Engineer: The surface this binder covers is a run of beta strands and flanking helices on a TOBE domain-containing protein from Vulcanisaeta.

The target is: MLDRETRDRIMLILRELPGRYGITVVHVTHDWDEAYSLADRVYVMSVGKIIEEGEPEQVFNRPRSVFTARFLGFQNIIRGIARGDLVIINNEVELSINGNADGEVYVCIRPEWIRVMPYGGIDVKNQNVLMGVVNEVIRSRIGYQLSVSVSKDLVLTALSATAFKPGDKVLLVIPRESIHVIGVNNAVKM

The starting binder is: PPFFPFRFGKNVRPLPFDSRGMTPEEREAAIRAALDEVSRLLRDSDDDDEVVLVVVIYPPSSS

Modelled complex:
Amino acid sequence: MLDRETRDRIMLILRELPGRYGITVVHVTHDWDEAYSLADRVYVMSVGKIIEEGEPEQVFNRPRSVFTARFLGFQNIIRGIARGDLVIINNEVELSINGNADGEVYVCIRPEWIRVMPYGGIDVKNQNVLMGVVNEVIRSRIGYQLSVSVSKDLVLTALSATAFKPGDKVLLVIPRESIHVIGVNNAVKM
Amino acid sequence: PPFFPFRFGKNVRPLPFDSRGMTPEEREAAIRAALDEVSRLLRDSDDDDEVVLVVVIYPPSSS
């Protein structure tokens, strides 16, 4: 792997050359930040096949396949039933979404797009709010990764800037815009 | 001939090409040919299970 300084220099050059010489560049990378920053178009490839393609913002934030979602950091991928602007998980958890869907879906949520609050500090209107109990805590450079039991059969991963302990009751606030939905029967249709 | 000014990541070379004067269809065909080449190189590599991002960077022209 290239070191960071060398990679940063290569990124600057790749930004300049197409404009300076009127060339188009096709480049392979494993670095999400490079791809998001440099690309006008992104292809996700596995075993020599194109899994998905599109503009960086769509591919990274609204992937059309569960494979892409999982690869790009949507650690919460959960089956549910969509009915308009609602998704029902395990017949017990109801989430409001932006847009409309019907039928079996995957709900895809990045851990960093879930806000974690101590239980009892509620005041969030017009947002999805789920109560849960912290199972595990993993410390990292960017915060604390929490495994949170919302129900017996539903565990969500969330990223918190503040520490919690196993056993703590928390509220998970999940904005509608943070929920990406992929149809089970139409996973590659979009 | 300076057609690959940079290497990046794996031993799969960037595929620059002169896109000035191409129609959109011609440019798209060239991109697909480049993707076919990348696909071939990845299948020939030692790591068959690798997932990669292939980025396309256009010249900023065009309005």
């Amino acid at each position: 792997m290239l070191d960071r300084e060398t990679r940063d220099r290569i990124m600057l050059i790749l930004r300049e050359l197409p404009g300076r010489y009127g060339i188009t560049v096709v480049h392979v990378t494993h670095d999400w930040d490079e791809a998001y920053s440099l690309a006008d178009r992104v292809y996700v490839m596995s075993v020599g096949k194109i899994i998905e393609e599109g503009e960086p913002e769509q591919v990274f934030n609204r992937p059309r396949s569960v494979f892409t979602a999982r690869f790009l950091g949507f650690q919460n991928i959960i089956r549910g039933i969509a009915r308009g602007d609602l998704v029902i998980i395990n017949n017990e958890v109801e989430l409001s979404i932006n847009g409309n869907a019907d039928g079996e879906v995957y709900v895809c949520i990045r851990p960093e797009w879930i806000r974690v609050m101590p239980y009892g500090g509620i005041d969030v209107k017009n947002q999805n709010v789920l109560m849960g109990v912290v199972n595990e805590v993993i410390r990292s450079r960017i915060g604390y990764q929490l495994s949170v039991s919302v129900s017996k059969d539903l565990v969500l991963t969330a990223l918190s800037a503040t520490a919690f302990k196993p056993g703590d009751k928390v509220l998970l606030v999940i904005p509608r815009e943070s929920i990406h939905v992929i149809g089970v029967n139409n996973a590659v249709k979009m | 001939p300076p057609f690959f000014p940079f290497r990046f990541g794996k031993n799969v070379r960037p595929l620059p090409f002169d896109s000035r004067g191409m129609t959109p269809e011609e440019r798209e065909a060239a991109i697909r040919a480049a993707l076919d080449e990348v696909s071939r190189l990845l299948r020939d590599s030692d790591d068959d299970d690798e997932v990669v991002l292939v980025v396309v960077i256009y010249p900023p022209s065009s309005s």

How do they fit together?

Analyst: Binder strands pair with target strands around V26 and Y43, and a binder helix lies across them. Every structure and outcome here is a prediction, with nothing measured.

Engineer: What does K10R/V38R do? Binder K10 has no lasting contact, while V38 rests on target V28.

Analyst: The predicted effect is negative. R10 stays unengaged and R38 only grazes V28. A long, charged side chain probably suits this nonpolar spot poorly, though the substitutions are not separated.

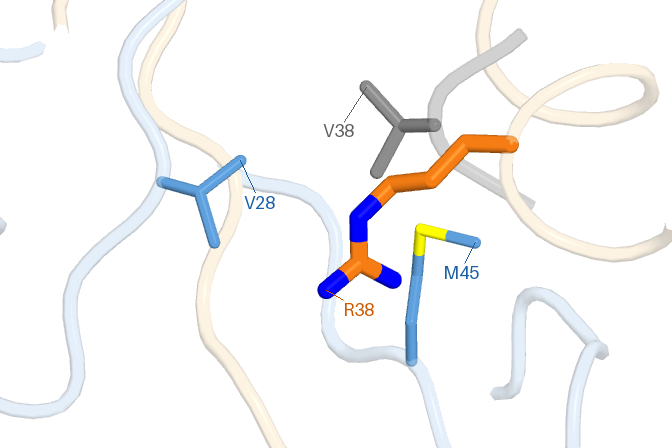
V38R beside target V28 and M45, with the old side chain gray, the new one orange and the target's residues blue. Throughout, dashed lines are the polar contacts of just the one model drawn; the text counts only contacts that most of the models share.

Engineer: And P14F/L15R/L53F? P14 touches target H27, L15 pairs with V26, and L53 sits among W32, A35, V44 and F71.

Analyst: Computed binding is about level, so the starting design stays. F14 adds target L14 and V25, R15 keeps the backbone pairing, and F53 reaches further, to V42 and L72. Binder E28 loses its salt bridge to R41, so gains and losses may cancel.

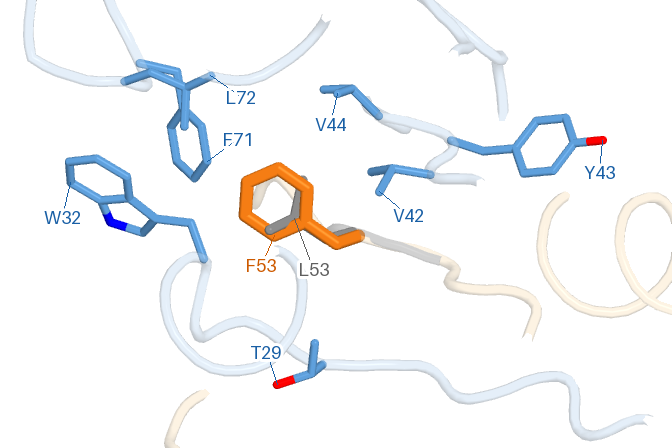
L53F with target W32, V42, V44 and F71.

Engineer: What about P14L alone, replacing that proline against target H27?

Analyst: It comes out ahead in the prediction and becomes the best design so far. The leucine touches target L14 as well as H27, and binder R13 gains backbone hydrogen bonds to H27 and V28. Removing proline plausibly lets the strand pair better, while leucine adds nonpolar contact.

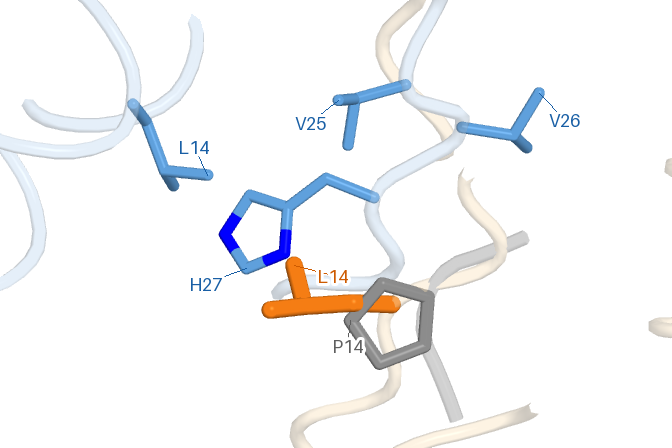
P14L with target L14, V25 and H27.

Engineer: On that design, how does E37D/E50V/V55S fare? E37 has no stable partner, E50 hydrogen-bonds to target H30, and V55 lies against H27, A35 and A39.

Analyst: It underperforms in silico. D37 remains unengaged and S55 keeps valine's partners, but V50 cannot make the side-chain bond to H30. Position 50 may prefer a polar residue.

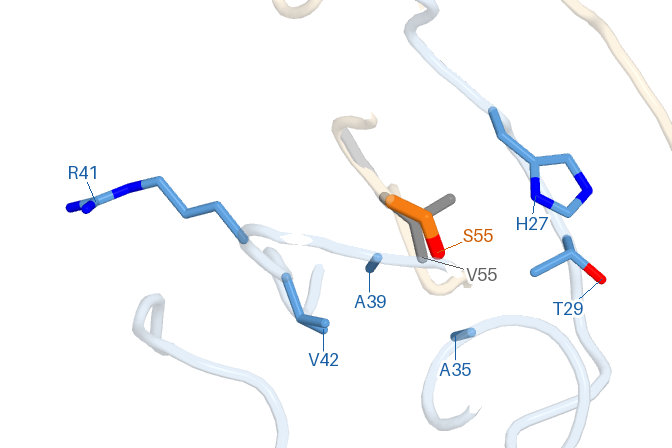
V55S with target H27, A35 and A39.

Engineer: Take R20L/R27T/E28Q. Binder R20 leans on target G22, R27 brushes T24, and E28 forms a salt bridge with R41.

Analyst: Computed binding goes down. L20 makes a backbone bond to G22, but T27 and Q28 hold nothing steadily. Losing the charge pair may contribute, though any of the substitutions could be responsible.

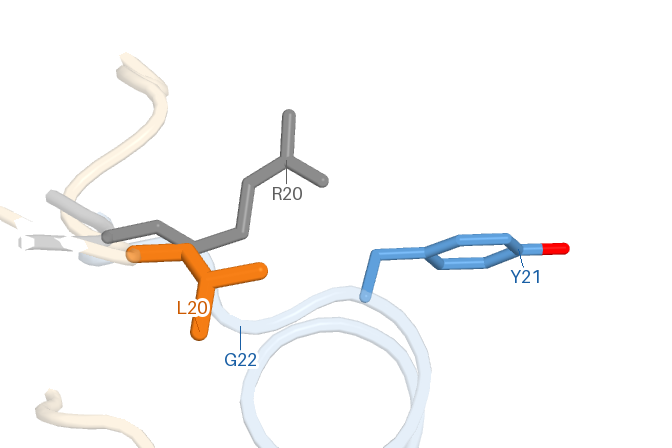
R20L with target Y21 and G22.

Engineer: How about R20S/D49S/L53K? R20 meets target G22, D49 skims V47, and L53 pairs with T29 while filling the pocket around W32, F60 and F71.

Analyst: This variant is less likely to bind, by the model. S20 bonds to the G22 backbone and S49 changes little. K53 leaves the pocket and pairs with target M45 instead, suggesting that the strand shifts to avoid burying a charge.

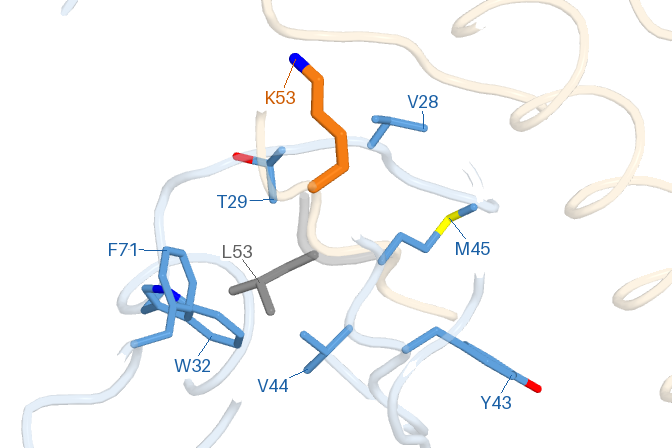
L53K with target T29, W32, M45 and F71.

Engineer: And L15N/R32N/V51M? L15 pairs with and rests on target V26, R32 lightly touches I50 and E53, and V51 contacts F67 and F71.

Analyst: It comes out behind in the prediction. M51 keeps both phenylalanines and adds S46, but N32 loses contact and N15 retains only the backbone bond. Less nonpolar cover over V26 is one possible cost.

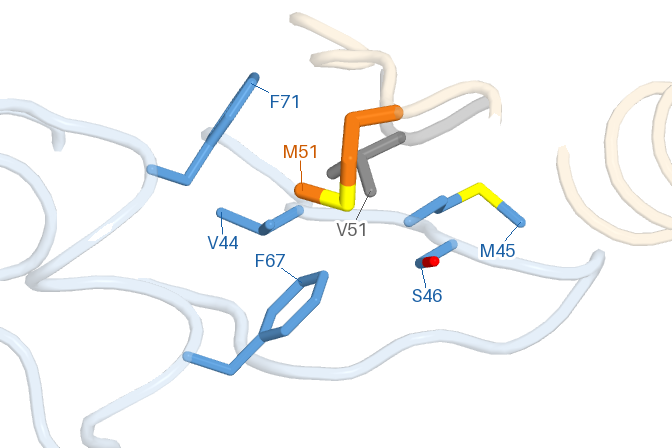
V51M with target S46, F67 and F71.

Engineer: What does V55S do by itself, where valine meets target H27, A35 and A39?

Analyst: The predicted effect is neutral, and it is not kept. Serine loses A35 but preserves the backbone bond to H27, which may matter more. The earlier E37D/E50V/V55S decline therefore probably involves the other substitutions.

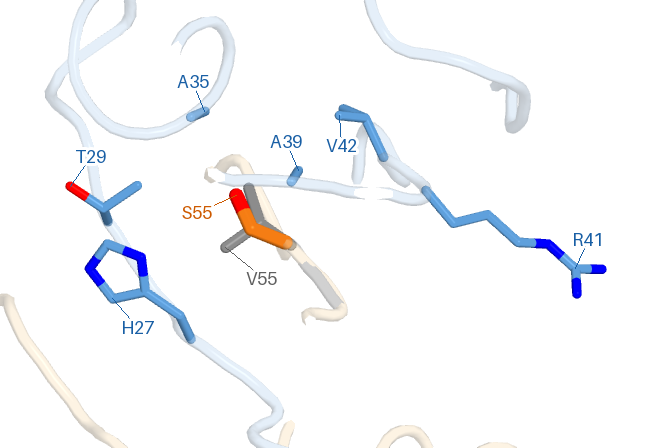
V55S on its own, with target H27, A35 and A39.

Engineer: Consider F8L/P16L. F8 lies on target L2 and I10, and P16 only skims I23, T24 and V25.

Analyst: It performs about the same in silico, so P14L remains the best design so far. L16 settles against I23 and V25, while L8 keeps only I10. The added packing brings no net gain here.

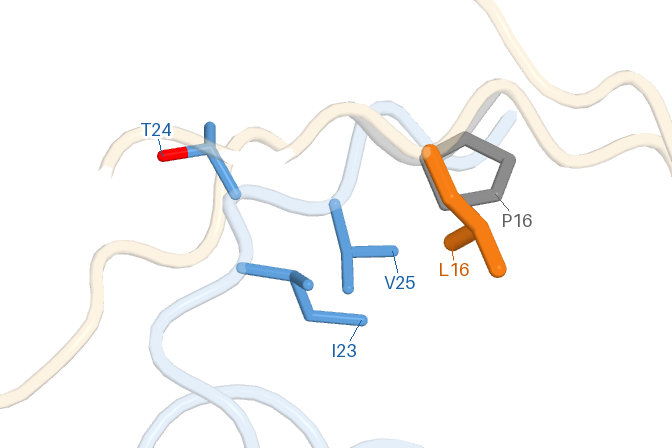
P16L with target I23, T24 and V25.

Engineer: And F8L alone, at that same contact with target L2 and I10?

Analyst: Computed binding holds steady, and the variant is set aside. Leucine reaches both residues, so an aromatic ring seems unnecessary.

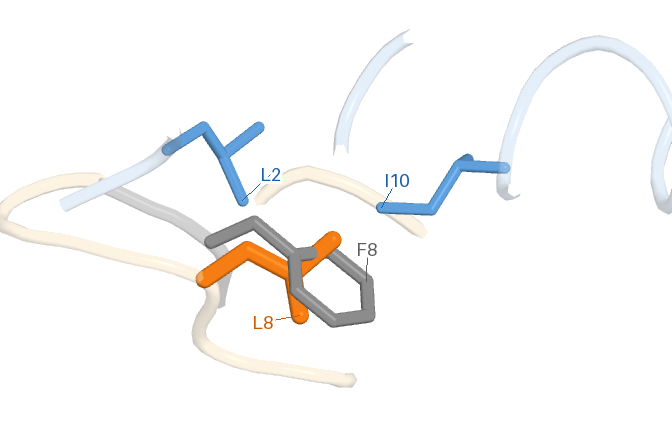
F8L with target L2 and I10.

Engineer: What happens with R20L/L35F/V54D? R20 touches target G22, L35 rests on Y43, and V54 pairs with Y43 and contacts M45.

Analyst: The predicted effect is strongly negative. L20 stays at G22 and F35 spreads onto M45 and I50, but D54 now sits by H27, A35 and A39, where binder V55 belongs. The strand appears to slip out of register, probably because aspartate is costly to bury against methionine. The bulkier F35 may contribute too.

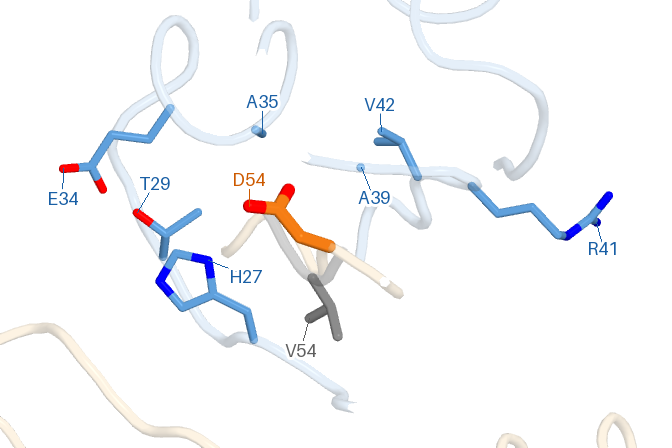
V54D with target H27, A35 and A39, the old binder laid onto the new pose.

Engineer: How does V12E/P16L/S39A compare? V12 grazes target H27 and V28, P16 brushes I23 through V25, and S39 hydrogen-bonds to the G48 backbone.

Analyst: It outperforms in silico and is the new best design so far. E12 forms a salt bridge with target R7, despite approaching the like-charged E34. L16 lies on I23 and V25, and A39 fits against G48 without the hydrogen bond. Since P16L brought no gain alongside F8L, the new charge pair is a plausible cause, but it is not isolated.

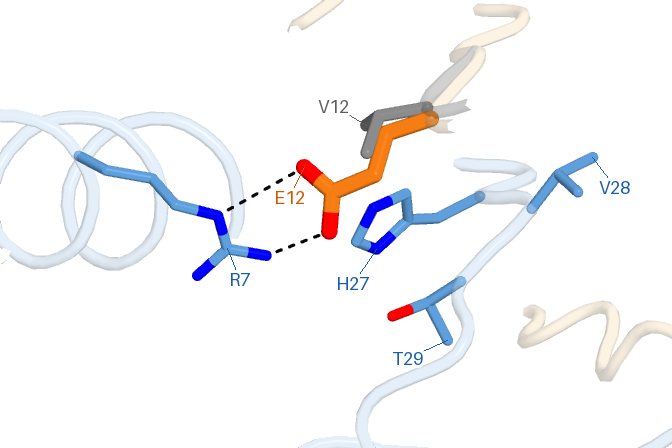
V12E with target R7, H27 and V28.

Engineer: From there, what about E50Q/V55S? E50 bonds to target H30, and V55 pairs with H27 and touches A35 and A39.

Analyst: Computed binding goes up, and both are carried forward. Q50 lies loosely by M45, S46 and V47, S55 keeps only its backbone bond, and binder E12 gains a hydrogen bond to H27. These contacts do not readily explain the gain. The H30 bond looks dispensable, although position 50 may still favor polarity.

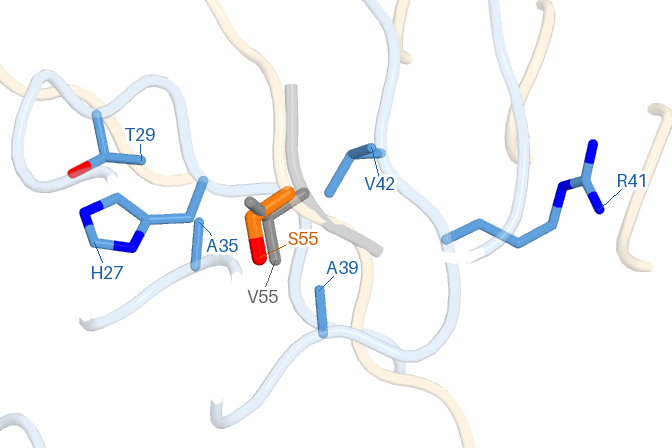
V55S, made together with E50Q, with target H27, A35 and A39.

Engineer: And F8L/I57T? F8 now touches target L2, R7, I10 and M11, while I57 pairs with V25 and contacts P18 and L38.

Analyst: It is more likely to bind, by the model, and becomes the best design so far. L8 makes only glancing contact, and T57 keeps P18 and V25 but loses L38. Binder E12 no longer crowds target E34, which may help. Threonine also suits strands, but F8L was neutral only in an earlier design, so the credit remains uncertain.

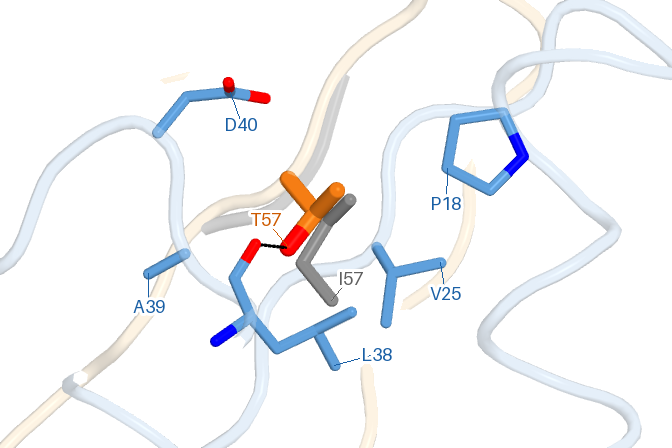
I57T with target P18, V25 and L38.

Engineer: What of L15K/A39F? L15 pairs with target V26, and binder A39 sits against G48.

Analyst: It comes out far behind in the prediction. K15 keeps its backbone bond, and F39 reaches M45, K49 and I50. However, binder I31 loses target Y43, Q50 loses V47 and V54 loses V28. The large ring may wedge the helix out of place, though lysine could share the blame.

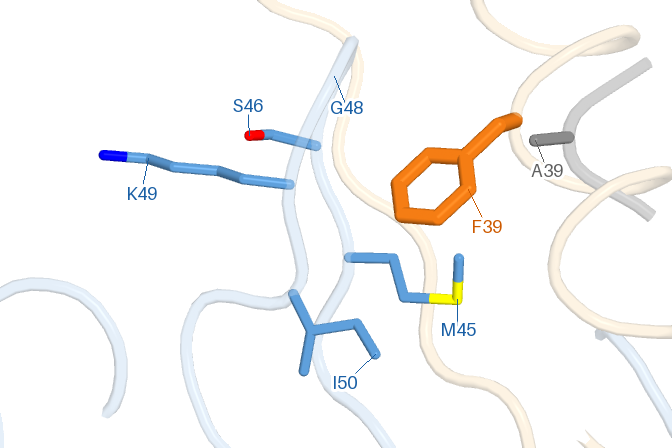
A39F with target M45, G48, K49 and I50.

Engineer: Which design is best overall?

Analyst: The one combining F8L/V12E/P14L/P16L/S39A/E50Q/V55S/I57T. It comes out far ahead of the start in the prediction, with a confidently modelled interface.

Its sequence is: PPFFPFRLGKNERLLLFDSRGMTPEEREAAIRAALDEVARLLRDSDDDDQVVLVSVTYPPSSS

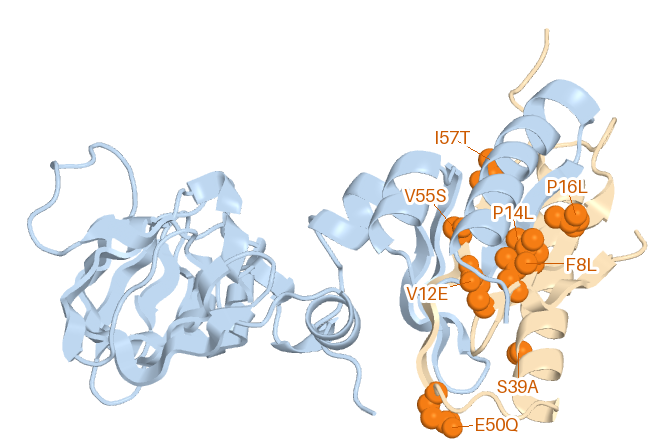
The final complex, target pale blue and binder pale orange, with side chains that differ from the start as orange spheres.

Engineer: So what does this target want from a binder?

Analyst: The predictions favor preserved backbone pairing, with binder positions 13 to 17 along target T24 to V28, and positions 50 to 57 between the target's strands. They favor leucine over proline at 14, and nonpolar side chains at 38 and 54 against target V28, at 51 against F67 and F71, and at 53 beside W32. Binder L35 covers target Y43, and L16 covers V25.

With less certainty, they favor glutamate at 12 facing target R7, glutamine at 50, threonine at 57 and a small residue at 39, while serine suffices at 55. They argue against charges at 38, 53 or 54 and a bulky ring facing target G48, although each of those appears only alongside other substitutions.